# A minibinder for a Gracilibacillus GyrI-like domain-containing protein

Target sequence: MEKIKLPEFHAIGITVESNWEGLHREMPLKWEHFKKRLPEIENRKTDVMMDISLYEENGVYTQFICVEMEGESQIPSDMKRITIPEKNYLYHLHNGKRENIANTFGAMYDYAKFNGLSAGKMKIDKGYTVEGKELEHHLYIELPWT

Starting binder, 71 residues: DEEEEESEEEILEEIEEALEELEELMAKYEATGFDKAAGRKLLNEFITETAGESKYLFFMIKFFLQYIENN

Computed backbone of the complex, before any changes:
Amino acid sequence: MEKIKLPEFHAIGITVESNWEGLHREMPLKWEHFKKRLPEIENRKTDVMMDISLYEENGVYTQFICVEMEGESQIPSDMKRITIPEKNYLYHLHNGKRENIANTFGAMYDYAKFNGLSAGKMKIDKGYTVEGKELEHHLYIELPWT
Amino acid sequence: DEEEEESEEEILEEIEEALEELEELMAKYEATGFDKAAGRKLLNEFITETAGESKYLFFMIKFFLQYIENN
Repeated sequence: MEKIKLPEFHAIGITVESNWEGLHREMPLKWEHFKKRLPEIENRKTDVMMDISLYEENGVYTQFICVEMEGESQIPSDMKRITIPEKNYLYHLHNGKRENIANTFGAMYDYAKFNGLSAGKMKIDKGYTVEGKELEHHLYIELPWT
Repeated sequence: DEEEEESEEEILEEIEEALEELEELMAKYEATGFDKAAGRKLLNEFITETAGESKYLFFMIKFFLQYIENN
């Protein structure tokens, strides 16, 4: 568990805005669609994709399925470019199966509470590959008041 | 490809099967009065019991944790 500051970065992808139930139904399909369209993002910095929880308001969640971009690029149809400002995060490297990512986030929330850190709602899950066989995920929980 | 490219209908069926298991977990969590510590224990048991059943469950498990911690 480590406090880290990430500089501003840019990402291209698709948003999913829904209530909690709709999020569960939409996210798997949207992921499959995004993976097929990844080659359209020619200036992508990496083929490693992210799931960013941007915010929640009144029970509506905004998720961003994306890849970090480098330089200027045209935005593919029905995709967005979003800029994430420089921020402080609680960081941890997840080594293991996707099934256990939730346990690692849980341990990060527990660490924040034990150490008096105020976790924000924004978080980053970086490590997704098209093949789905990755064992490393870089996990970030926003620390908005540090 | 081929070896693992599912149709939308197949994906939706797998999602529905996974949602049935998630609804059971939500009912157990609700029965605790939405107690976060109890919810975390229930989620850990659920992860163990459902390991390898569906490739879509891990999305749902991750969002369930988010629901526990943000509410």

The site on this GyrI-like protein includes two helical stretches, one around W20 to K35 and the other around R98 to K113. Strand residues such as D51, K123, D125 and Y128 add polar groups. All structures and binding effects here come from computation, with nothing measured. Each mutant is compared with the working design, the best binder so far.

## Helix 1 and the end of helix 3

Binder L12 only grazes target L29. What happens to binding in the L12E mutant?

It likely stays put, and L12 remains. The glutamate rests against target L29, as binder I15 now does too, with no evident benefit.

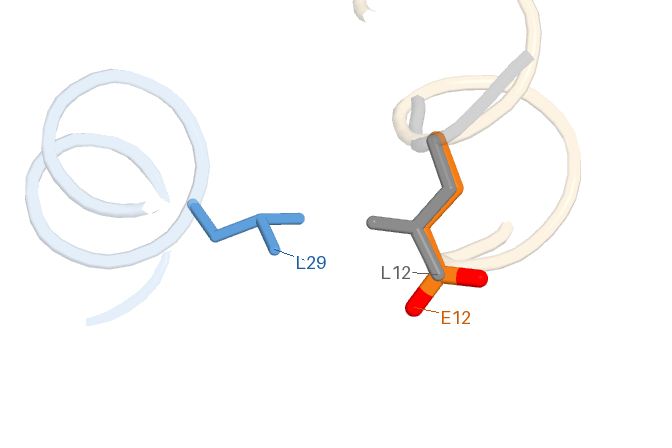
L12E beside target L29, with the old side chain gray, the new one orange and target residues blue. Each close-up shows one of several predicted models, with close polar atoms joined by dashes; some don't hold up in repeat predictions, and the text doesn't count them.

Binder E69 lies against target Y109 and forms a salt bridge with K113. Does E69L help, hurt, or make no difference?

It is predicted to hurt. Leucine keeps the Y109 contact but cannot pair with lysine, which probably explains the loss.

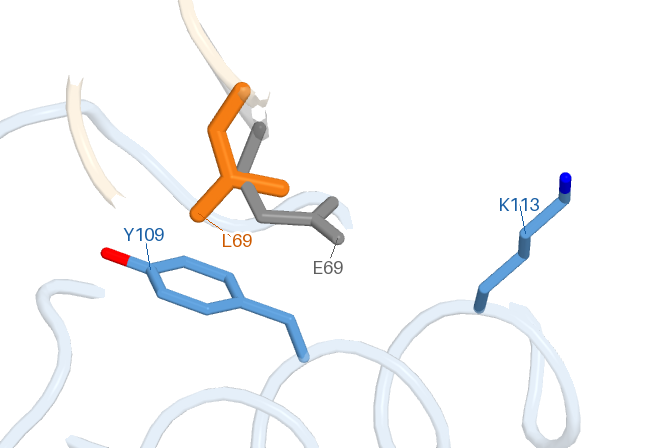
E69L with target Y109 and K113.

Would you call E69R, which replaces the same partner of target Y109 and K113, a gain or a loss?

Seemingly a large loss. The mutant cannot be placed reliably on the target. A positive charge near K113 may turn attraction into repulsion, costing more than neutral leucine does.

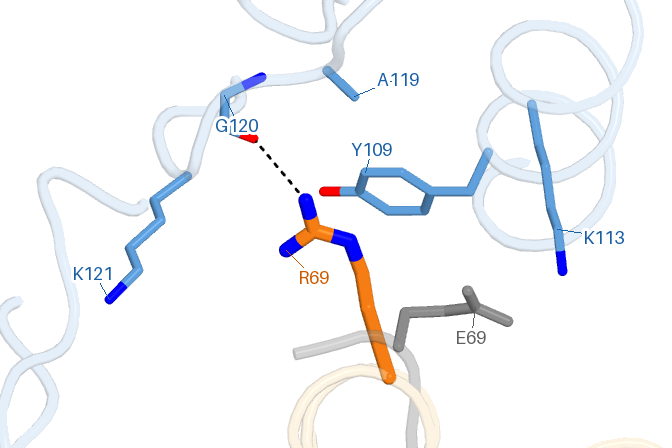
E69R with target Y109, K113 and K121.

Binder L65 sits against target A102, F105 and G106. What happens to binding with L65E?

It likely drops sharply. Glutamate forms a salt bridge with target K123 but keeps only A102 of the old contacts. The ion pair apparently cannot repay the cost of putting a charge on a nonpolar patch.

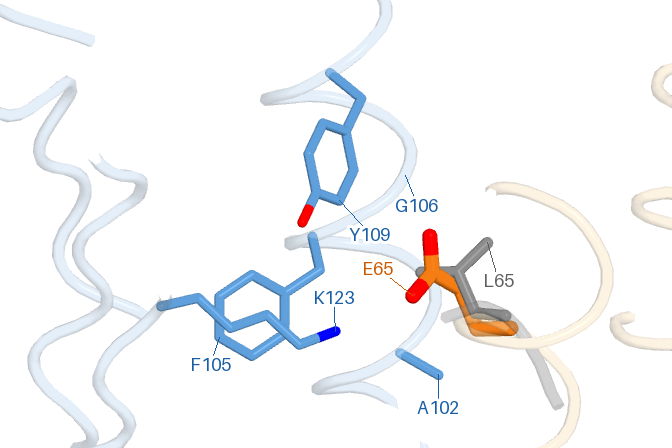
L65E among target A102, F105, G106, Y109 and K123.

## The middle of helix 3 and the preceding loop

Binder F59 nestles against target P28 and W31. How does F59Y rate: helpful, harmful, or neutral?

Harmful, by prediction. Tyrosine touches the same two residues, so those contacts do not explain the result. Its hydroxyl may be poorly accommodated.

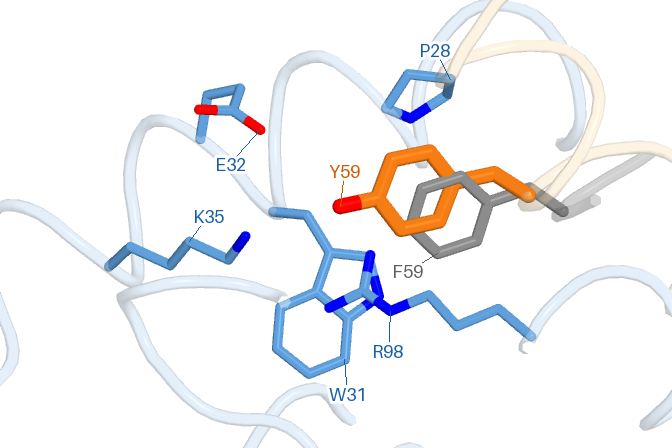
F59Y with target P28, W31 and their neighbours.

Binder A51, in a loop, just brushes target E99. Is A51Y a gain or a loss, in your view?

Seemingly a heavy loss. Tyrosine reaches target K97, but the backbone hydrogen bond from binder G52 to target E99 disappears, along with some helix 1 packing. The bulky ring may shift how the binder sits.

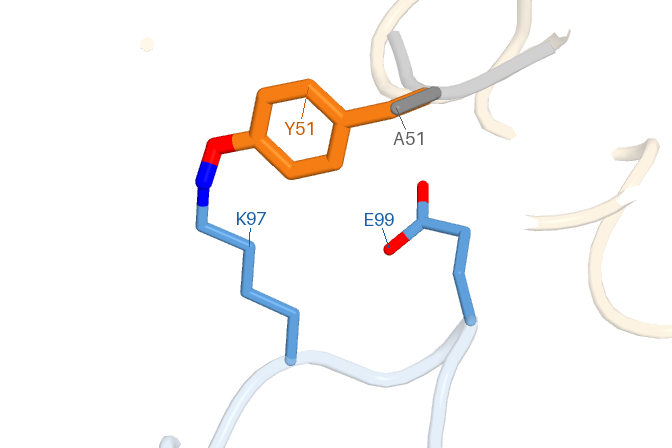
A51Y with target K97 and E99.

Binder I61 makes only glancing contact with target E99 and A102. What happens to binding with I61F?

It likely goes up, and I61F joins the working design. The larger ring lies against E99, perhaps filling space that isoleucine leaves open. Binder L12 and I15 also gain contact with target R25 while some other contacts lapse, so the benefit may not be purely local.

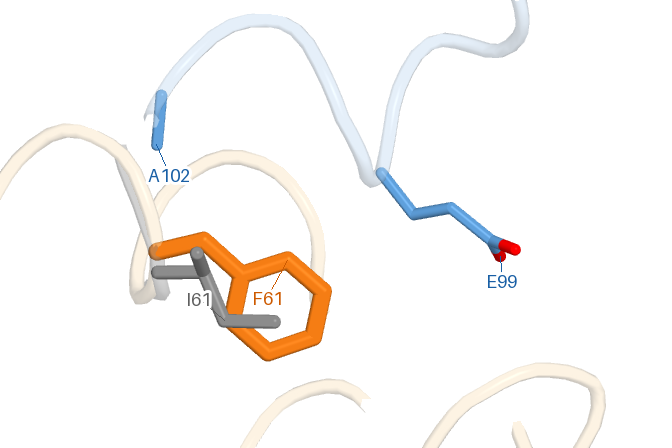
I61F with target E99 and A102.

## The N-terminal loop and helix 1

Binder E5 pairs with target K36 in the starting design but has no steady partner in the working design. Does E5W help, hurt, or leave things alone?

It is predicted to be neutral and is not kept. Tryptophan finds no lasting contact either.

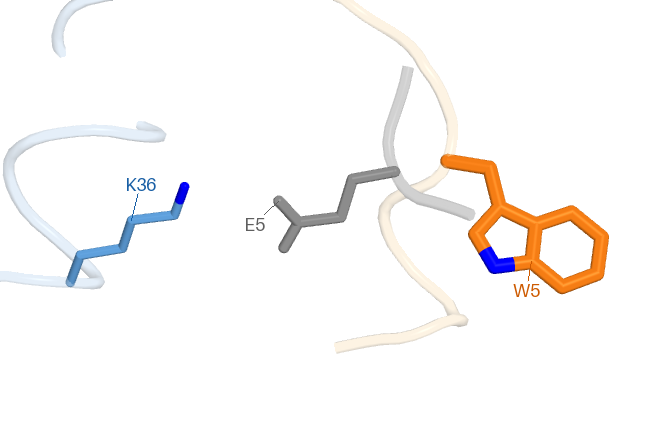
E5W with target K36.

Binder I15 presses against target H24, R25 and P28. Would you judge I15P a gain or a loss?

Seemingly a severe loss, with no dependable bound arrangement. Proline lacks the backbone hydrogen-bond donor that a helix needs, so it probably distorts helix 1 as well as removing a packing side chain.

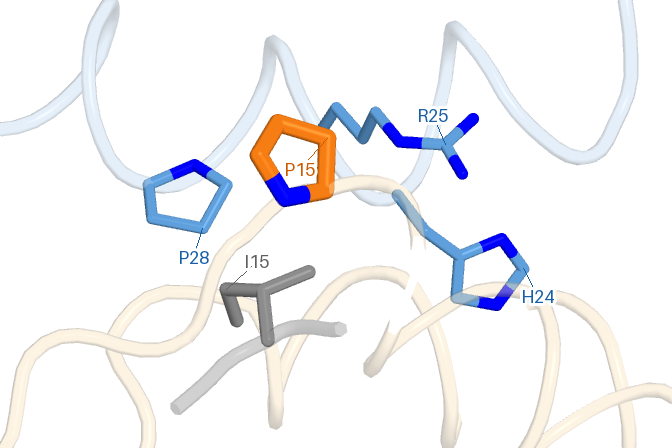
I15P laid onto the working design's pose, with target H24, R25 and P28.

Binder E8 touches target L29 and hydrogen-bonds to H33. What happens to binding with E8K?

It likely falls a long way, and the mutant's placement becomes uncertain. Lysine reverses the charge and cannot accept a hydrogen bond as glutamate does, which may undo the link to H33.

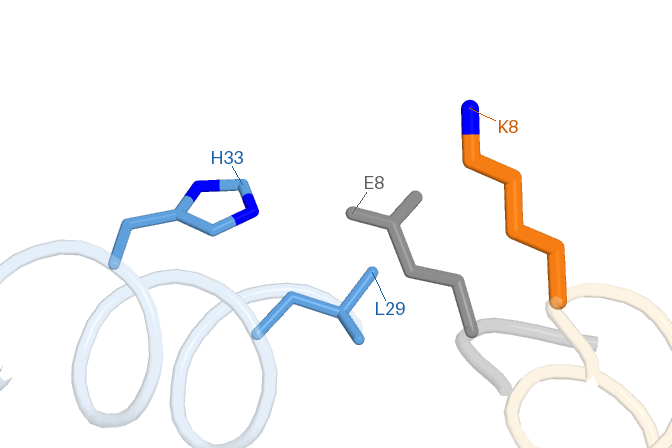
E8K laid onto the working design's pose, with target L29 and H33.

## Around target E99, and the binder's first residue

Binder F61 rests on target E99. How would you rate F61L: helpful, harmful, or neutral?

It is expected to be harmful. Leucine only skims target E99 and A102, and several other contacts revert to their starting pattern. Both aliphatic residues trail phenylalanine, suggesting that the ring's reach or flat shape matters.

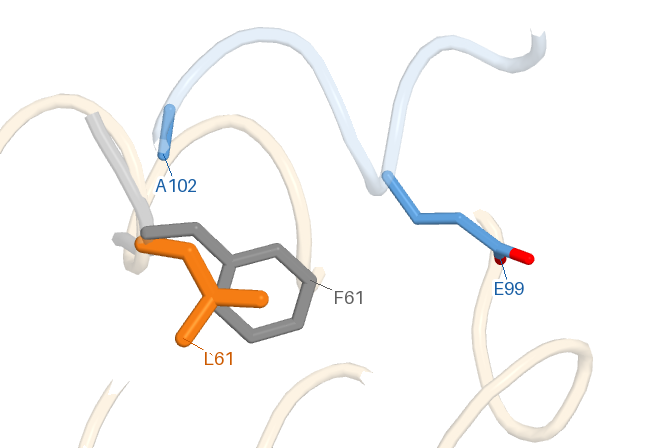
F61L with target E99 and A102.

Binder D1 has no lasting contact with the target. Is D1N a gain or a loss, in your view?

Seemingly a gain, and D1N is carried forward alongside I61F. Asparagine has no steady partner either. The mutation removes a negative charge from an acidic terminus, but the contacts offer no explanation.

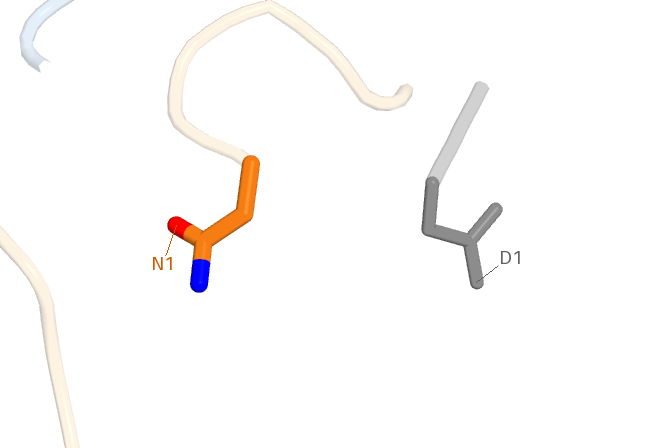
D1N with the old binder laid onto the new pose, and no target residue near enough to draw.

Binder I47, in helix 2, lightly touches target E99, N100 and N103. What happens to binding with I47T?

It likely goes down. Threonine brushes only E99. Being smaller and more polar, it may cover this edge less well or give helix 2 less support.

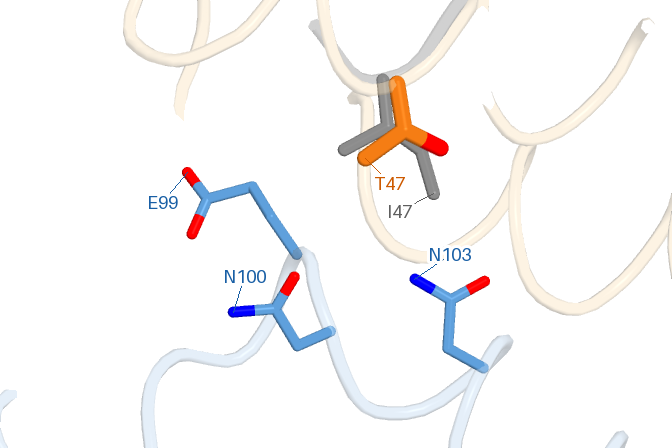
I47T with target E99, N100 and N103.

## The aromatic residues of helix 3

Binder F59 now contacts target M27, P28 and W31. Does F59W help, hurt, or make no difference?

It makes little predicted difference, so F59 stays. Tryptophan keeps those partners and adds target D51 and Y128, but binder I11 and L12 lose packing, which may cancel the benefit. Since this larger ring fits, size alone is unlikely to be tyrosine's problem.

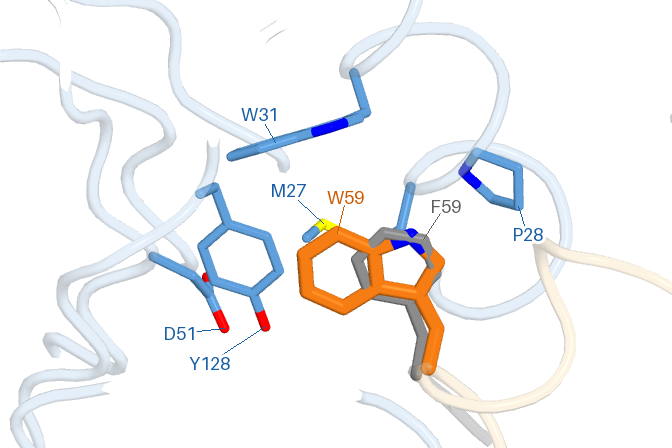
F59W with target M27, P28, W31, D51 and Y128.

Binder F58 leans on target R98 and Y128. Would you call F58H a gain or a loss?

Seemingly neither, and F58 is retained. Histidine preserves both contacts and adds a hydrogen bond to Y128, perhaps just repaying the cost of taking a polar ring out of water.

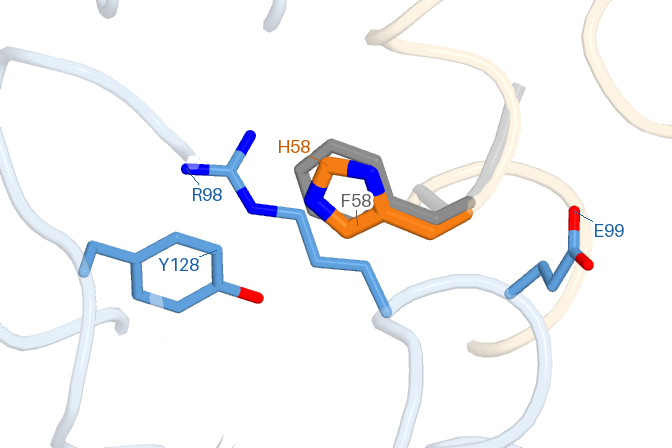
F58H with target R98, E99 and Y128.

## Helix 1 near target W20 and H24

Binder L22 lies against target W20 and H24. What happens to binding with L22K?

It likely goes down. Lysine keeps both contacts and forms a salt bridge with target E21, but earlier residues of helix 1 lose packing against target R25 and P28. An exposed ion pair may be worth less than leucine's nonpolar fit.

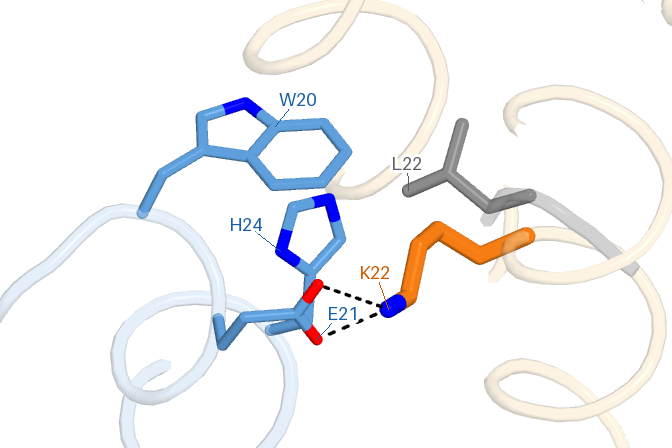
L22K with target W20, E21 and H24.

Binder L19 touches target E21 and H24. Is L19H helpful, harmful, or neutral?

Harmful, as modelled. Histidine hydrogen-bonds to target H24 and R25, while binder L12 loses target R25 and binder F63 loses target W20. The new polar bonds apparently do not make up for the disturbed packing.

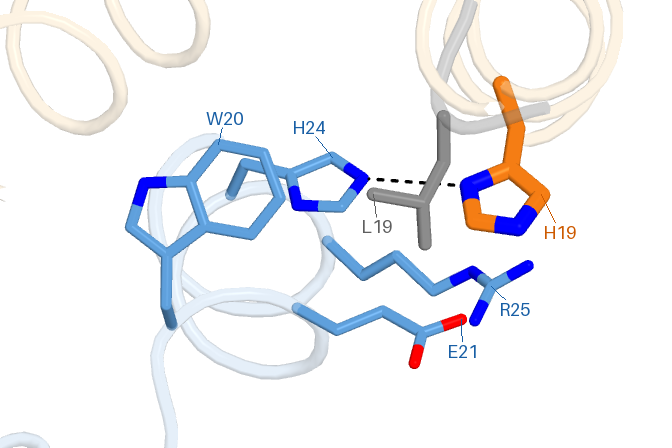
L19H with target W20, E21, H24 and R25.

## The whole interface

The best design is D1N+I61F. It is predicted to bind far better than the start, with a confidently modelled interface.

Final sequence: NEEEEESEEEILEEIEEALEELEELMAKYEATGFDKAAGRKLLNEFITETAGESKYLFFMFKFFLQYIENN

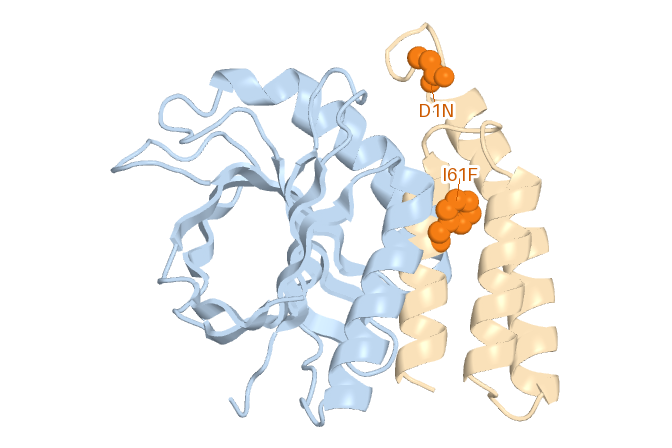
The final complex, with the target pale blue, the binder pale orange and the side chains changed by D1N+I61F as orange spheres.

What does this target want from a binder?

The predictions favor nonpolar side chains on helices 1 and 3. Binder I15, L19 and L22 follow the target helix from W20 to P28, joined by the rings of binder F59 and F63. On the other target helix, binder L65 covers A102, F105 and G106, and phenylalanine at binder position 61 suits target E99 better than isoleucine or leucine. Binder position 59 accepts phenylalanine or tryptophan, 58 accepts phenylalanine or histidine, and 47 prefers isoleucine to threonine.

Among the binder's polar positions, the predictions favor glutamate at 8, next to target H33, and at 69, although its salt bridge to target K113 is absent from the final model. Binder K62 pairs with target D51 and D125, but no mutant tests it. Asparagine is preferred to aspartate at position 1 for reasons the contacts do not reveal.

The predictions argue against proline within helix 1, charge reversal at binder positions 8 and 69, tyrosine at 51 or 59, and trading the leucines at 19, 22 or 65 for polar side chains, even when the trade adds a hydrogen bond or salt bridge.